# A Nanobody Against Glutathione S-Transferase

The target is glutathione S-transferase from *Neisseria weixii*.

Target sequence: MKLWYSNTSPYVRKVRAVTVHHALGTQIEARLISATAFSEQAEHNRDTPLGRIPVLQTDEGTWLYSSNVIAGYLDAQGSSHSLYPQDDKRWAVLNLHDLAAGMLDNTVDMVGEKLLHPEAEWWQSRHEQIIRRNTRTLPVLADAIKPFDTELNIGTINAVCVIDFLRFRSALTQADTMAGLTELAVWTDEMNARYACLAATQPCA

Starting nanobody, numbered sequentially rather than by an antibody scheme: EVQLVESGGGLVQAGGSLRLSCVASGIDFSRAVLAWYRQPPGNERDWVATIGPRSTEYADSVKGRFTVSRDNAKNTLYLQMNSLEPEDTATYYCWDENNWIWGQGTLVTVSS

The predicted pose of the binder on its target:
Amino acid sequence: MKLWYSNTSPYVRKVRAVTVHHALGTQIEARLISATAFSEQAEHNRDTPLGRIPVLQTDEGTWLYSSNVIAGYLDAQGSSHSLYPQDDKRWAVLNLHDLAAGMLDNTVDMVGEKLLHPEAEWWQSRHEQIIRRNTRTLPVLADAIKPFDTELNIGTINAVCVIDFLRFRSALTQADTMAGLTELAVWTDEMNARYACLAATQPCA
Amino acid sequence: EVQLVESGGGLVQAGGSLRLSCVASGIDFSRAVLAWYRQPPGNERDWVATIGPRSTEYADSVKGRFTVSRDNAKNTLYLQMNSLEPEDTATYYCWDENNWIWGQGTLVTVSS
Repeated sequence: MKLWYSNTSPYVRKVRAVTVHHALGTQIEARLISATAFSEQAEHNRDTPLGRIPVLQTDEGTWLYSSNVIAGYLDAQGSSHSLYPQDDKRWAVLNLHDLAAGMLDNTVDMVGEKLLHPEAEWWQSRHEQIIRRNTRTLPVLADAIKPFDTELNIGTINAVCVIDFLRFRSALTQADTMAGLTELAVWTDEMNARYACLAATQPCA
Repeated sequence: EVQLVESGGGLVQAGGSLRLSCVASGIDFSRAVLAWYRQPPGNERDWVATIGPRSTEYADSVKGRFTVSRDNAKNTLYLQMNSLEPEDTATYYCWDENNWIWGQGTLVTVSS
């Protein structure tokens, strides 16, 4: 399998966490994207018309275009405990995953603008809106996590991804101003220590 | 920059024991997630064990016989292999999950 990735993408982190959980890393040819926000690599553009990461080619040659599809595909290829419960927890796990994904989408868009433009060009009112939305969403996220405690599933993985991304980019996300983040950060640190797949994939420069 | 060097392979009789080492450089060993893989002659690489800061995991085929450990002061990963069987004959590789880097491998041969 072939994967286009970066070391700082929270969407890539979710995919990598699934690969580590199932010990699939040896089956993946990893391709690093440098400066993806500004640069266009001809090979990457041929592999994905969206110009996004992650993107995965299966062994059959099919390209999968989203971290959501890729994570589900890789979990189905793995032999370890599935990260996608099919019992009475199913919808709570998927809903937790999507709550975290919505926070990530808004946060990544804001961080991308701030990294790519001088501050004078920033859409300040939109960024303030995103920060308010993230702040009011944190207690809802905390409540959605509670039934799982420190259980590893695709929902708790994506919750770790968003909390660590907020902290990693704290100067741009204003994570230090978000009430409720401290409690979630403690939970996230425990998850990162407990699980090899989360420890291995923490964002780094 | 990141480098993994395995050692400790060799010839051993069935039922015997062997300890493999993997010395890592260029990484933050205290946060590392490292793994052992093995490649039997003419076969694919199979996962053996993974160790994180507070976790260990084993393939079913080696549970109870193999133990993965680490010495952070020496930047060294270990694989203690007990009750060796001819089916354990392979080249053993160290793998860095953080950086996706392989070591060179060390050959283990288990004779009957």

All structures and changes in binding described here are computed predictions, unconfirmed by measurement.

## 1. Candidate E57K

Variant E57K has higher predicted affinity for the target than the starting design. Glu57, in the binder's CDR2, has no lasting contact with the target, whereas Lys57 hydrogen-bonds to the backbone of target His21 and to target Ser80. Lysine probably helps by offering a long, flexible donor where glutamate can only accept hydrogen bonds. This candidate becomes the working design.

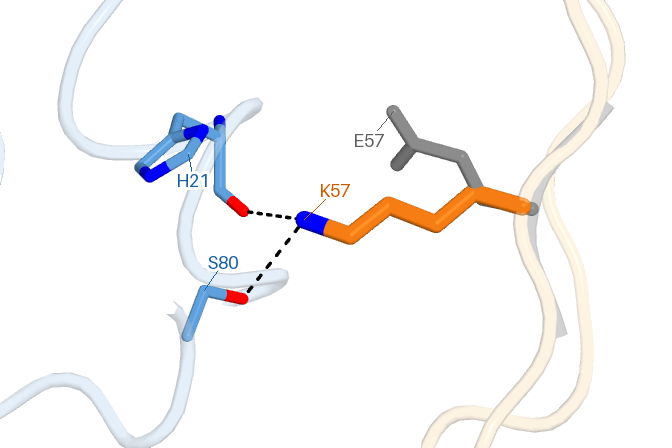
E57K beside target His21 and Ser80, with the old side chain in gray, the new one in orange and target residues in blue. Only one of the repeated predictions is pictured each time, with dashes for its possible hydrogen bonds; the text follows the consensus of the predictions, so the two can differ.

## 2. Candidate W100Y

What W100Y does is sharply reduce predicted binding. Trp100, in CDR3, lies against target Leu3, Tyr5, Arg16, Ile28 and Ala30. With tyrosine, the complex cannot be modelled reliably, so its contacts are unknown. The smaller ring may be unable to cover this largely hydrophobic patch as the indole does. Trp100 stays.

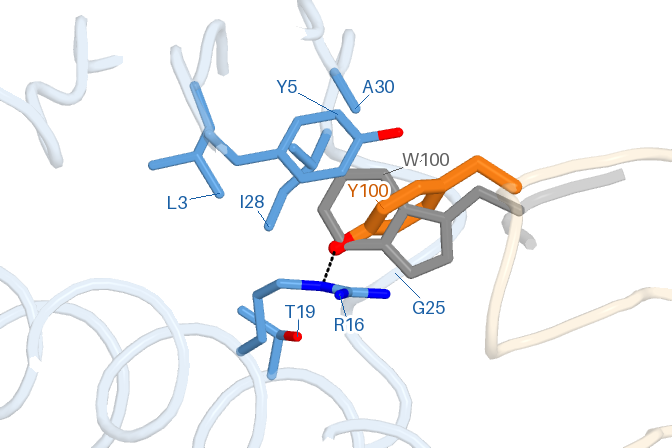
W100Y among target Leu3, Tyr5, Arg16, Ile28 and Ala30.

## 3. Candidate V33F

For V33F, the predicted consequence is that binding worsens greatly. Val33, in CDR1, nestles against the helical target residues Ala196, Ala199 and Ala200, and no dependable binding arrangement emerges with phenylalanine. Alanines let a partner approach a helix closely, which suggests that there is little room for an aromatic ring. Valine is retained.

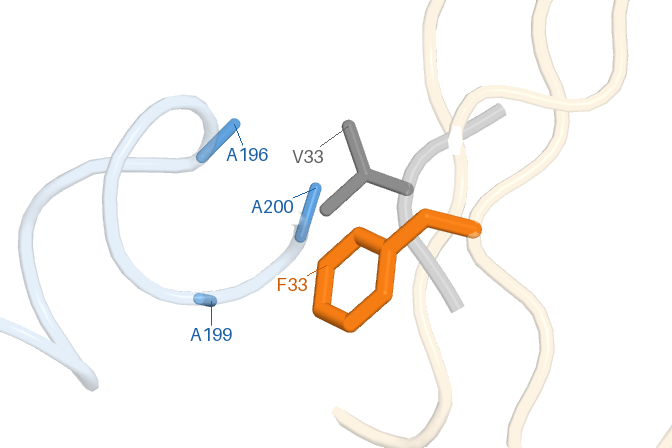
V33F facing target Ala196, Ala199 and Ala200.

## 4. Candidate N98W

Variant N98W has lower predicted affinity than the working design. Asn98, in CDR3, hydrogen-bonds through its backbone to target Arg16 and rests on Ala200. Tryptophan preserves these interactions and adds packing against target Asn7, Arg16, Thr201 and Cys204. The broader contact does not explain the decline, and it shows that touching more of the target need not help. The substitution is dropped.

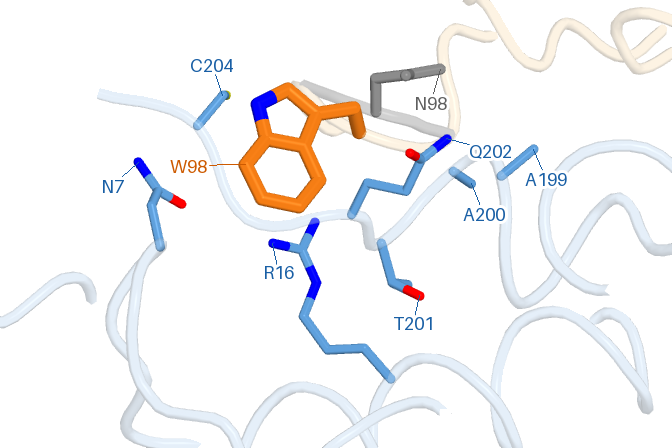
N98W with target Asn7, Arg16, Ala200, Thr201 and Cys204.

## 5. Candidate R31N

The effect of R31N is a large loss of predicted binding. Arg31, in CDR1, only grazes target Ala199 and Gln202, yet with asparagine the binder can no longer be placed with confidence. Such slight contacts do not account for the result. Arginine may contribute through its charge or its effect on loop shape, and it is kept.

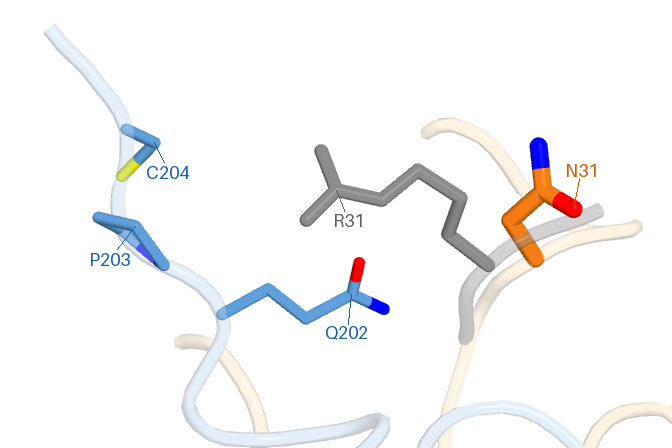
R31N near target Gln202, Pro203 and Cys204.

## 6. Candidate S55D

In the case of S55D, predicted binding improves. Ser55, in CDR2, merely brushes target Arg194 and Ala196. Asp55 settles against Tyr195 and Ala196 and hydrogen-bonds to the Ala196 backbone. A carboxylate is a good acceptor for a backbone amide, which plausibly explains the gain.

Elsewhere, binder Lys57 trades its bond to target Ser80 for a further bond to His21, and binder Trp100 loses touch with target Leu3. The working design is now S55D/E57K.

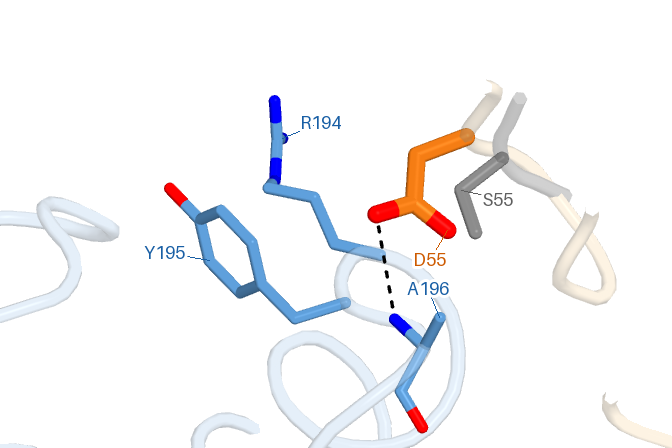
S55D beside target Arg194, Tyr195 and Ala196.

## 7. Candidate W100Y

Variant W100Y, now made alongside Asp55, has far lower predicted affinity than the working design. Like tryptophan, Tyr100 lies against target Tyr5, Arg16 and Ala30, and it adds a hydrogen bond to Arg16. However, the binder shifts on the target, and its Lys57 loses the recently gained bond to target His21. Both tyrosine candidates suggest that the broad indole helps to seat the whole binder, a role for which an extra polar contact does not compensate. Trp100 again stays.

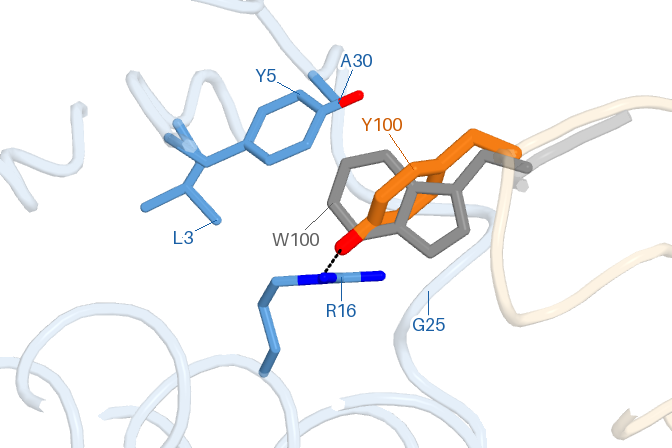
W100Y with target Leu3, Tyr5, Arg16 and Ala30.

## 8. Candidate E97V

What E97V does, basically, is leave predicted binding as it was. Glu97, in CDR3, touches target Val20 and hydrogen-bonds through its backbone to Arg16. Valine does the same and also meets target Ala200. The carboxylate therefore seems dispensable, as is reasonable when the hydrogen bond belongs to the main chain. With no clear gain, the working design keeps Glu97.

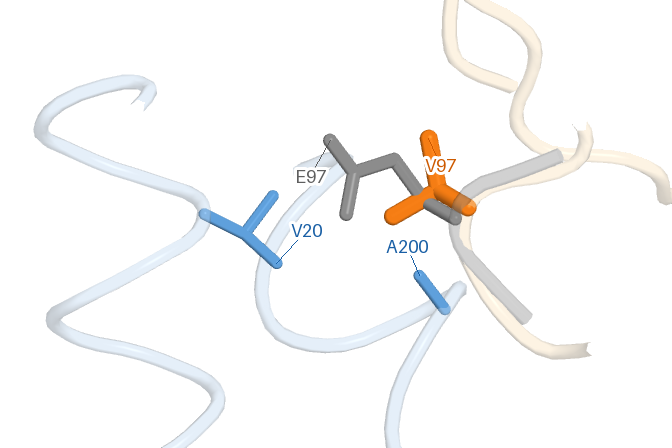
E97V next to target Val20 and Ala200.

## 9. Candidate N98K

With N98K, the computed consequence is that binding improves. Lys98 maintains the backbone hydrogen bond to target Arg16, while its side chain lies against Cys204 instead of Ala200. No salt bridge appears, so the benefit may come from the new packing, a more diffuse effect of positive charge, or both. The working design becomes S55D/E57K/N98K.

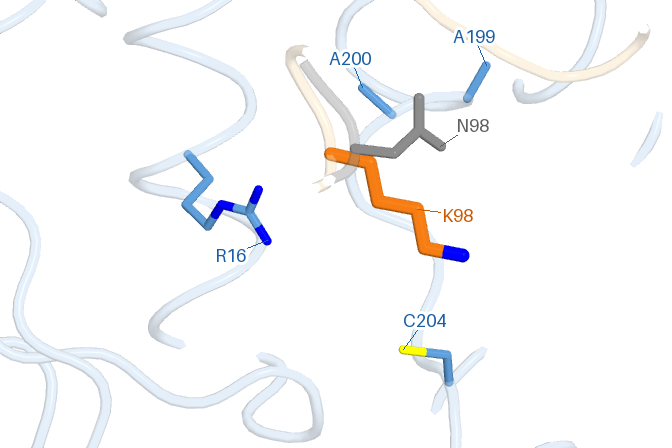
N98K with target Arg16, Ala199, Ala200 and Cys204.

## 10. Candidate R54V

Predicted affinity is much lower for R54V than for the working design. Arg54, in CDR2, forms a salt bridge with target Glu190 and leans on Ala193. Valine, short and uncharged, makes only glancing contact with Ala193 and Arg194. Loss of the ion pair and its accompanying packing is the likely cause, and Arg54 is retained.

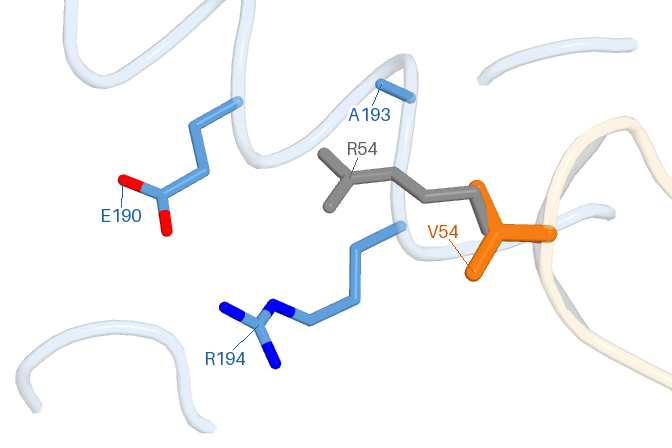
R54V opposite target Glu190, Ala193 and Arg194.

## 11. Candidate K98E

What K98E does is weaken predicted binding severely. Glutamate keeps the backbone bond to target Arg16 but gives up lysine's contact with Cys204. That bond persists with asparagine, tryptophan, lysine and glutamate, so the differences presumably lie in the side chains. Tryptophan also reaches Cys204 without benefit, which points to lysine's charge or flexibility more than to that contact alone. Lys98 stays.

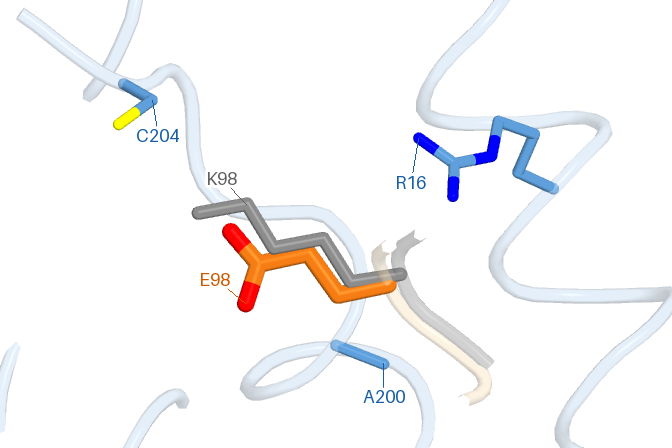
K98E near target Arg16, Ala200 and Cys204.

## 12. Candidate G52L

For G52L, modelled binding worsens greatly. Gly52, in CDR2, makes only marginal contact with target Ala196, and the leucine variant yields no trustworthy complex. Glycine may be needed because a side chain would crowd the target, or because the loop adopts a shape that other residues resist. The substitution is not carried forward.

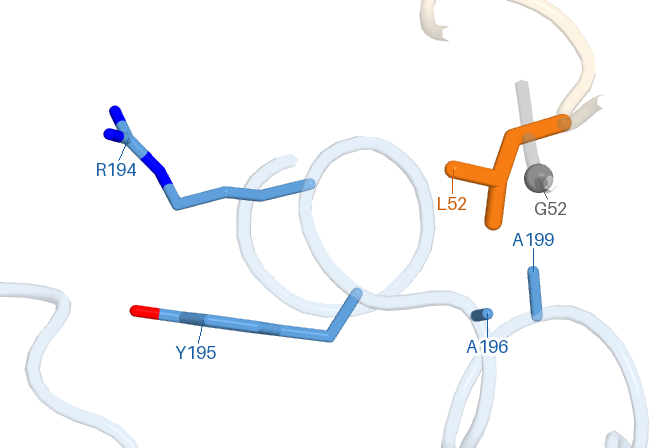
G52L beside target Arg194, Tyr195, Ala196 and Ala199.

## 13. Candidate K57E

Variant K57E, which restores the starting residue, has far lower predicted affinity than the working design. Lys57 hydrogen-bonds to both the backbone and the side chain of target His21, whereas glutamate finds no stable partner. The reversal supports the inference that a positively charged donor suits this site, even without the earlier bond to target Ser80. Lysine is kept.

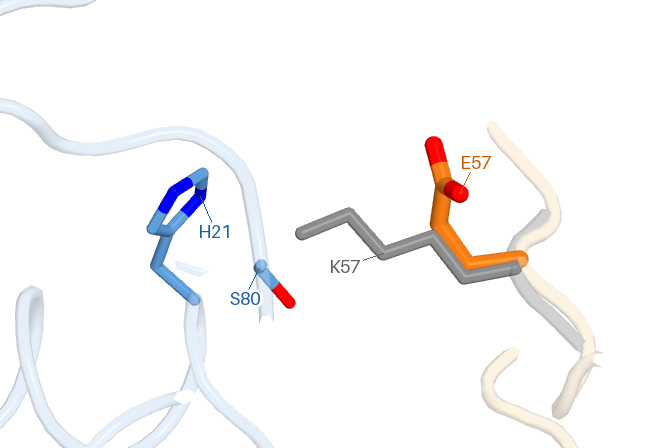
K57E with target His21 and Ser80.

## 14. Candidate K57F

The effect of K57F is to reduce predicted binding. The phenyl ring cannot reproduce lysine's hydrogen bonds and only skims target Val20, His21 and Ala196. Binder Lys98 also loses its contact with target Cys204. The penalty is milder than with glutamate, suggesting that removing the donor is costly and that a negative charge adds to the cost. Lys57 remains.

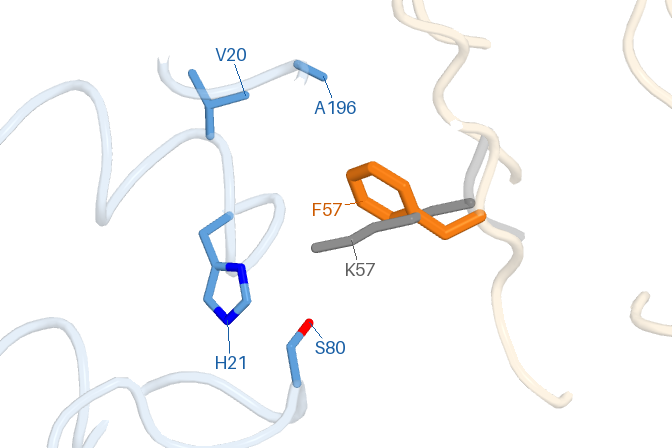
K57F among target Val20, His21, Ser80 and Ala196.

## 15. Candidate P53I

In the case of P53I, predicted binding improves. Pro53, in CDR2, rests on target Ala199, while isoleucine spans Ala193 and Ala199. Its binder neighbour Arg54 gains a hydrogen bond from its own backbone to that of Ala193, although Lys57 loses its bond to the side chain of target His21.

Wider hydrophobic contact and release from proline's ring may together let the loop fit the helix better. The working design becomes P53I/S55D/E57K/N98K.

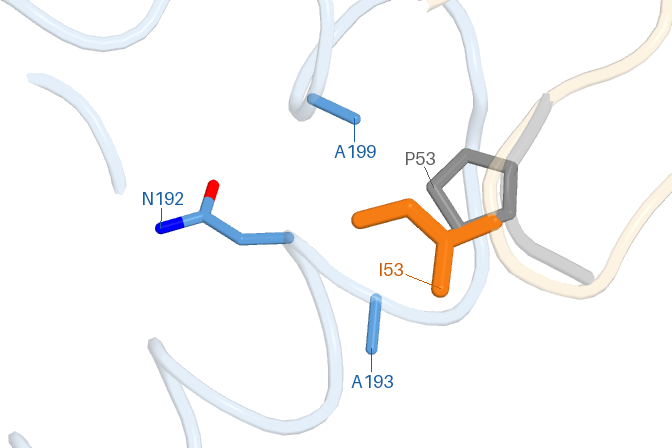
P53I against target Asn192, Ala193 and Ala199.

## 16. Candidate V33I

Predicted affinity is far lower for V33I than for the working design. Val33 still sits against target Ala196, Ala199 and Ala200, and isoleucine leaves the binder without a reliable placement. Both residues are hydrophobic and β-branched, and they differ by just a methylene group, so the space here appears very tight. Valine stays.

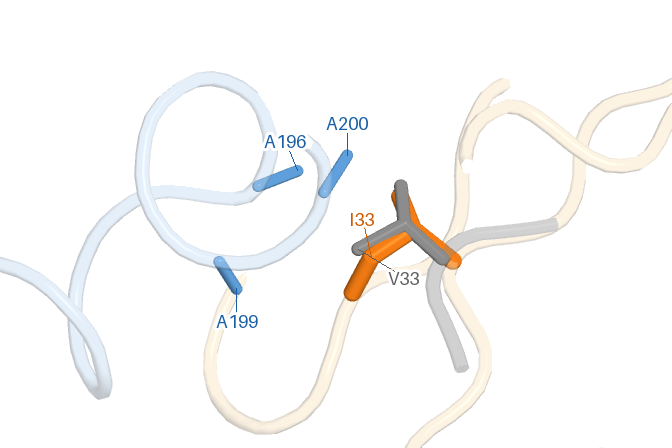
V33I facing target Ala196, Ala199 and Ala200.

## 17. Candidate V33N

What V33N does is cut predicted binding steeply. Valine's fit against the target alanines again gives way to an uncertain complex. Asparagine is close to valine in size but is polar and differently shaped, and methyl groups offer its amide no hydrogen-bonding partner. Together with phenylalanine and isoleucine, it suggests that this position needs both compactness and nonpolar character. Val33 is retained.

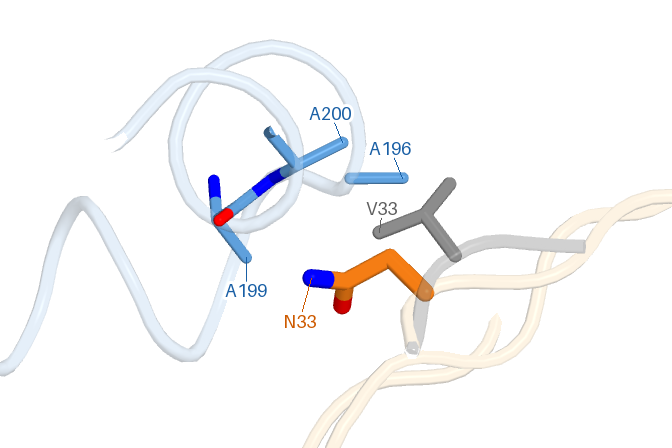
V33N beside target Ala196, Ala199 and Ala200.

## 18. Candidate G52N

With G52N, the predicted consequence is much weaker binding. Glycine lightly touches target Ala196, whereas the asparagine variant cannot be positioned with any certainty. Since polar asparagine and nonpolar leucine both fare badly, the difficulty probably lies in having a side chain here at all. Gly52 is kept.

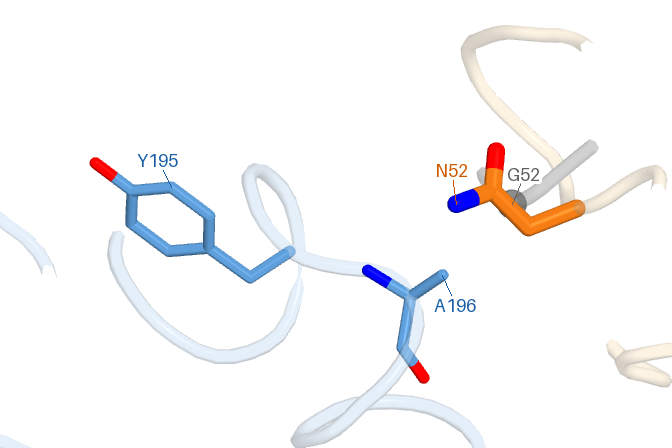
G52N near target Tyr195 and Ala196.

## The Final Design

The best design overall is P53I/S55D/E57K/N98K. It is predicted to bind far better than the starting nanobody, and its interface is modelled with confidence.

Final sequence: EVQLVESGGGLVQAGGSLRLSCVASGIDFSRAVLAWYRQPPGNERDWVATIGIRDTKYADSVKGRFTVSRDNAKNTLYLQMNSLEPEDTATYYCWDEKNWIWGQGTLVTVSS

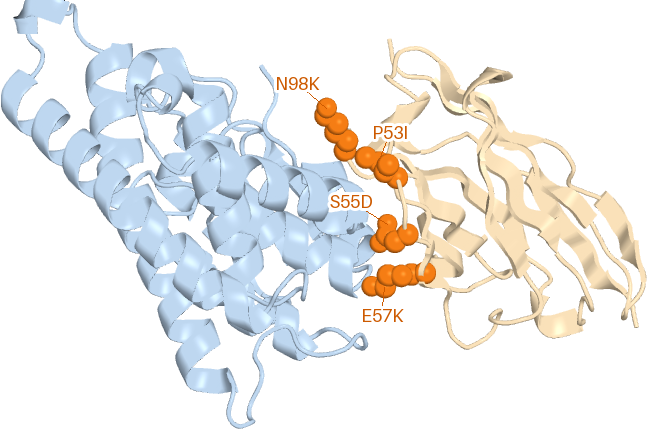
The final complex, with the target in pale blue, the binder in pale orange and the side chains that differ from the start as orange spheres.

## What the Target Wants from a Binder

The predictions favor a CDR2 closely matched to the target segment from Glu190 to Ala199. On the binder, this means hydrophobic Ile53 against the alanines, positively charged Arg54 paired with target Glu190, and Asp55 as an acceptor for the backbone of target Ala196. Long, flexible cations are favored at binder position 57, which donates to the backbone of target His21, and at position 98, beside target Cys204.

Packing relies on the binder's compact Val33 against target Ala196, Ala199 and Ala200, and its broad Trp100 against target Tyr5, Arg16 and Ala30. The backbone of binder residues 97 and 98 holds target Arg16, and position 97 accepts either glutamate or valine. In the framework, Tyr37 and Trp102 meet target Thr26, and Trp47 meets target Ala23, although no candidate tests their importance.

The predictions disfavor larger or polar residues at binder position 33, side chains at 52, tyrosine at 100, and the acidic or aromatic residues tried at 57 and 98. They also favor preserving the Arg54 salt bridge and keeping Arg31, which, like Gly52, appears to matter far more than its slight contact suggests.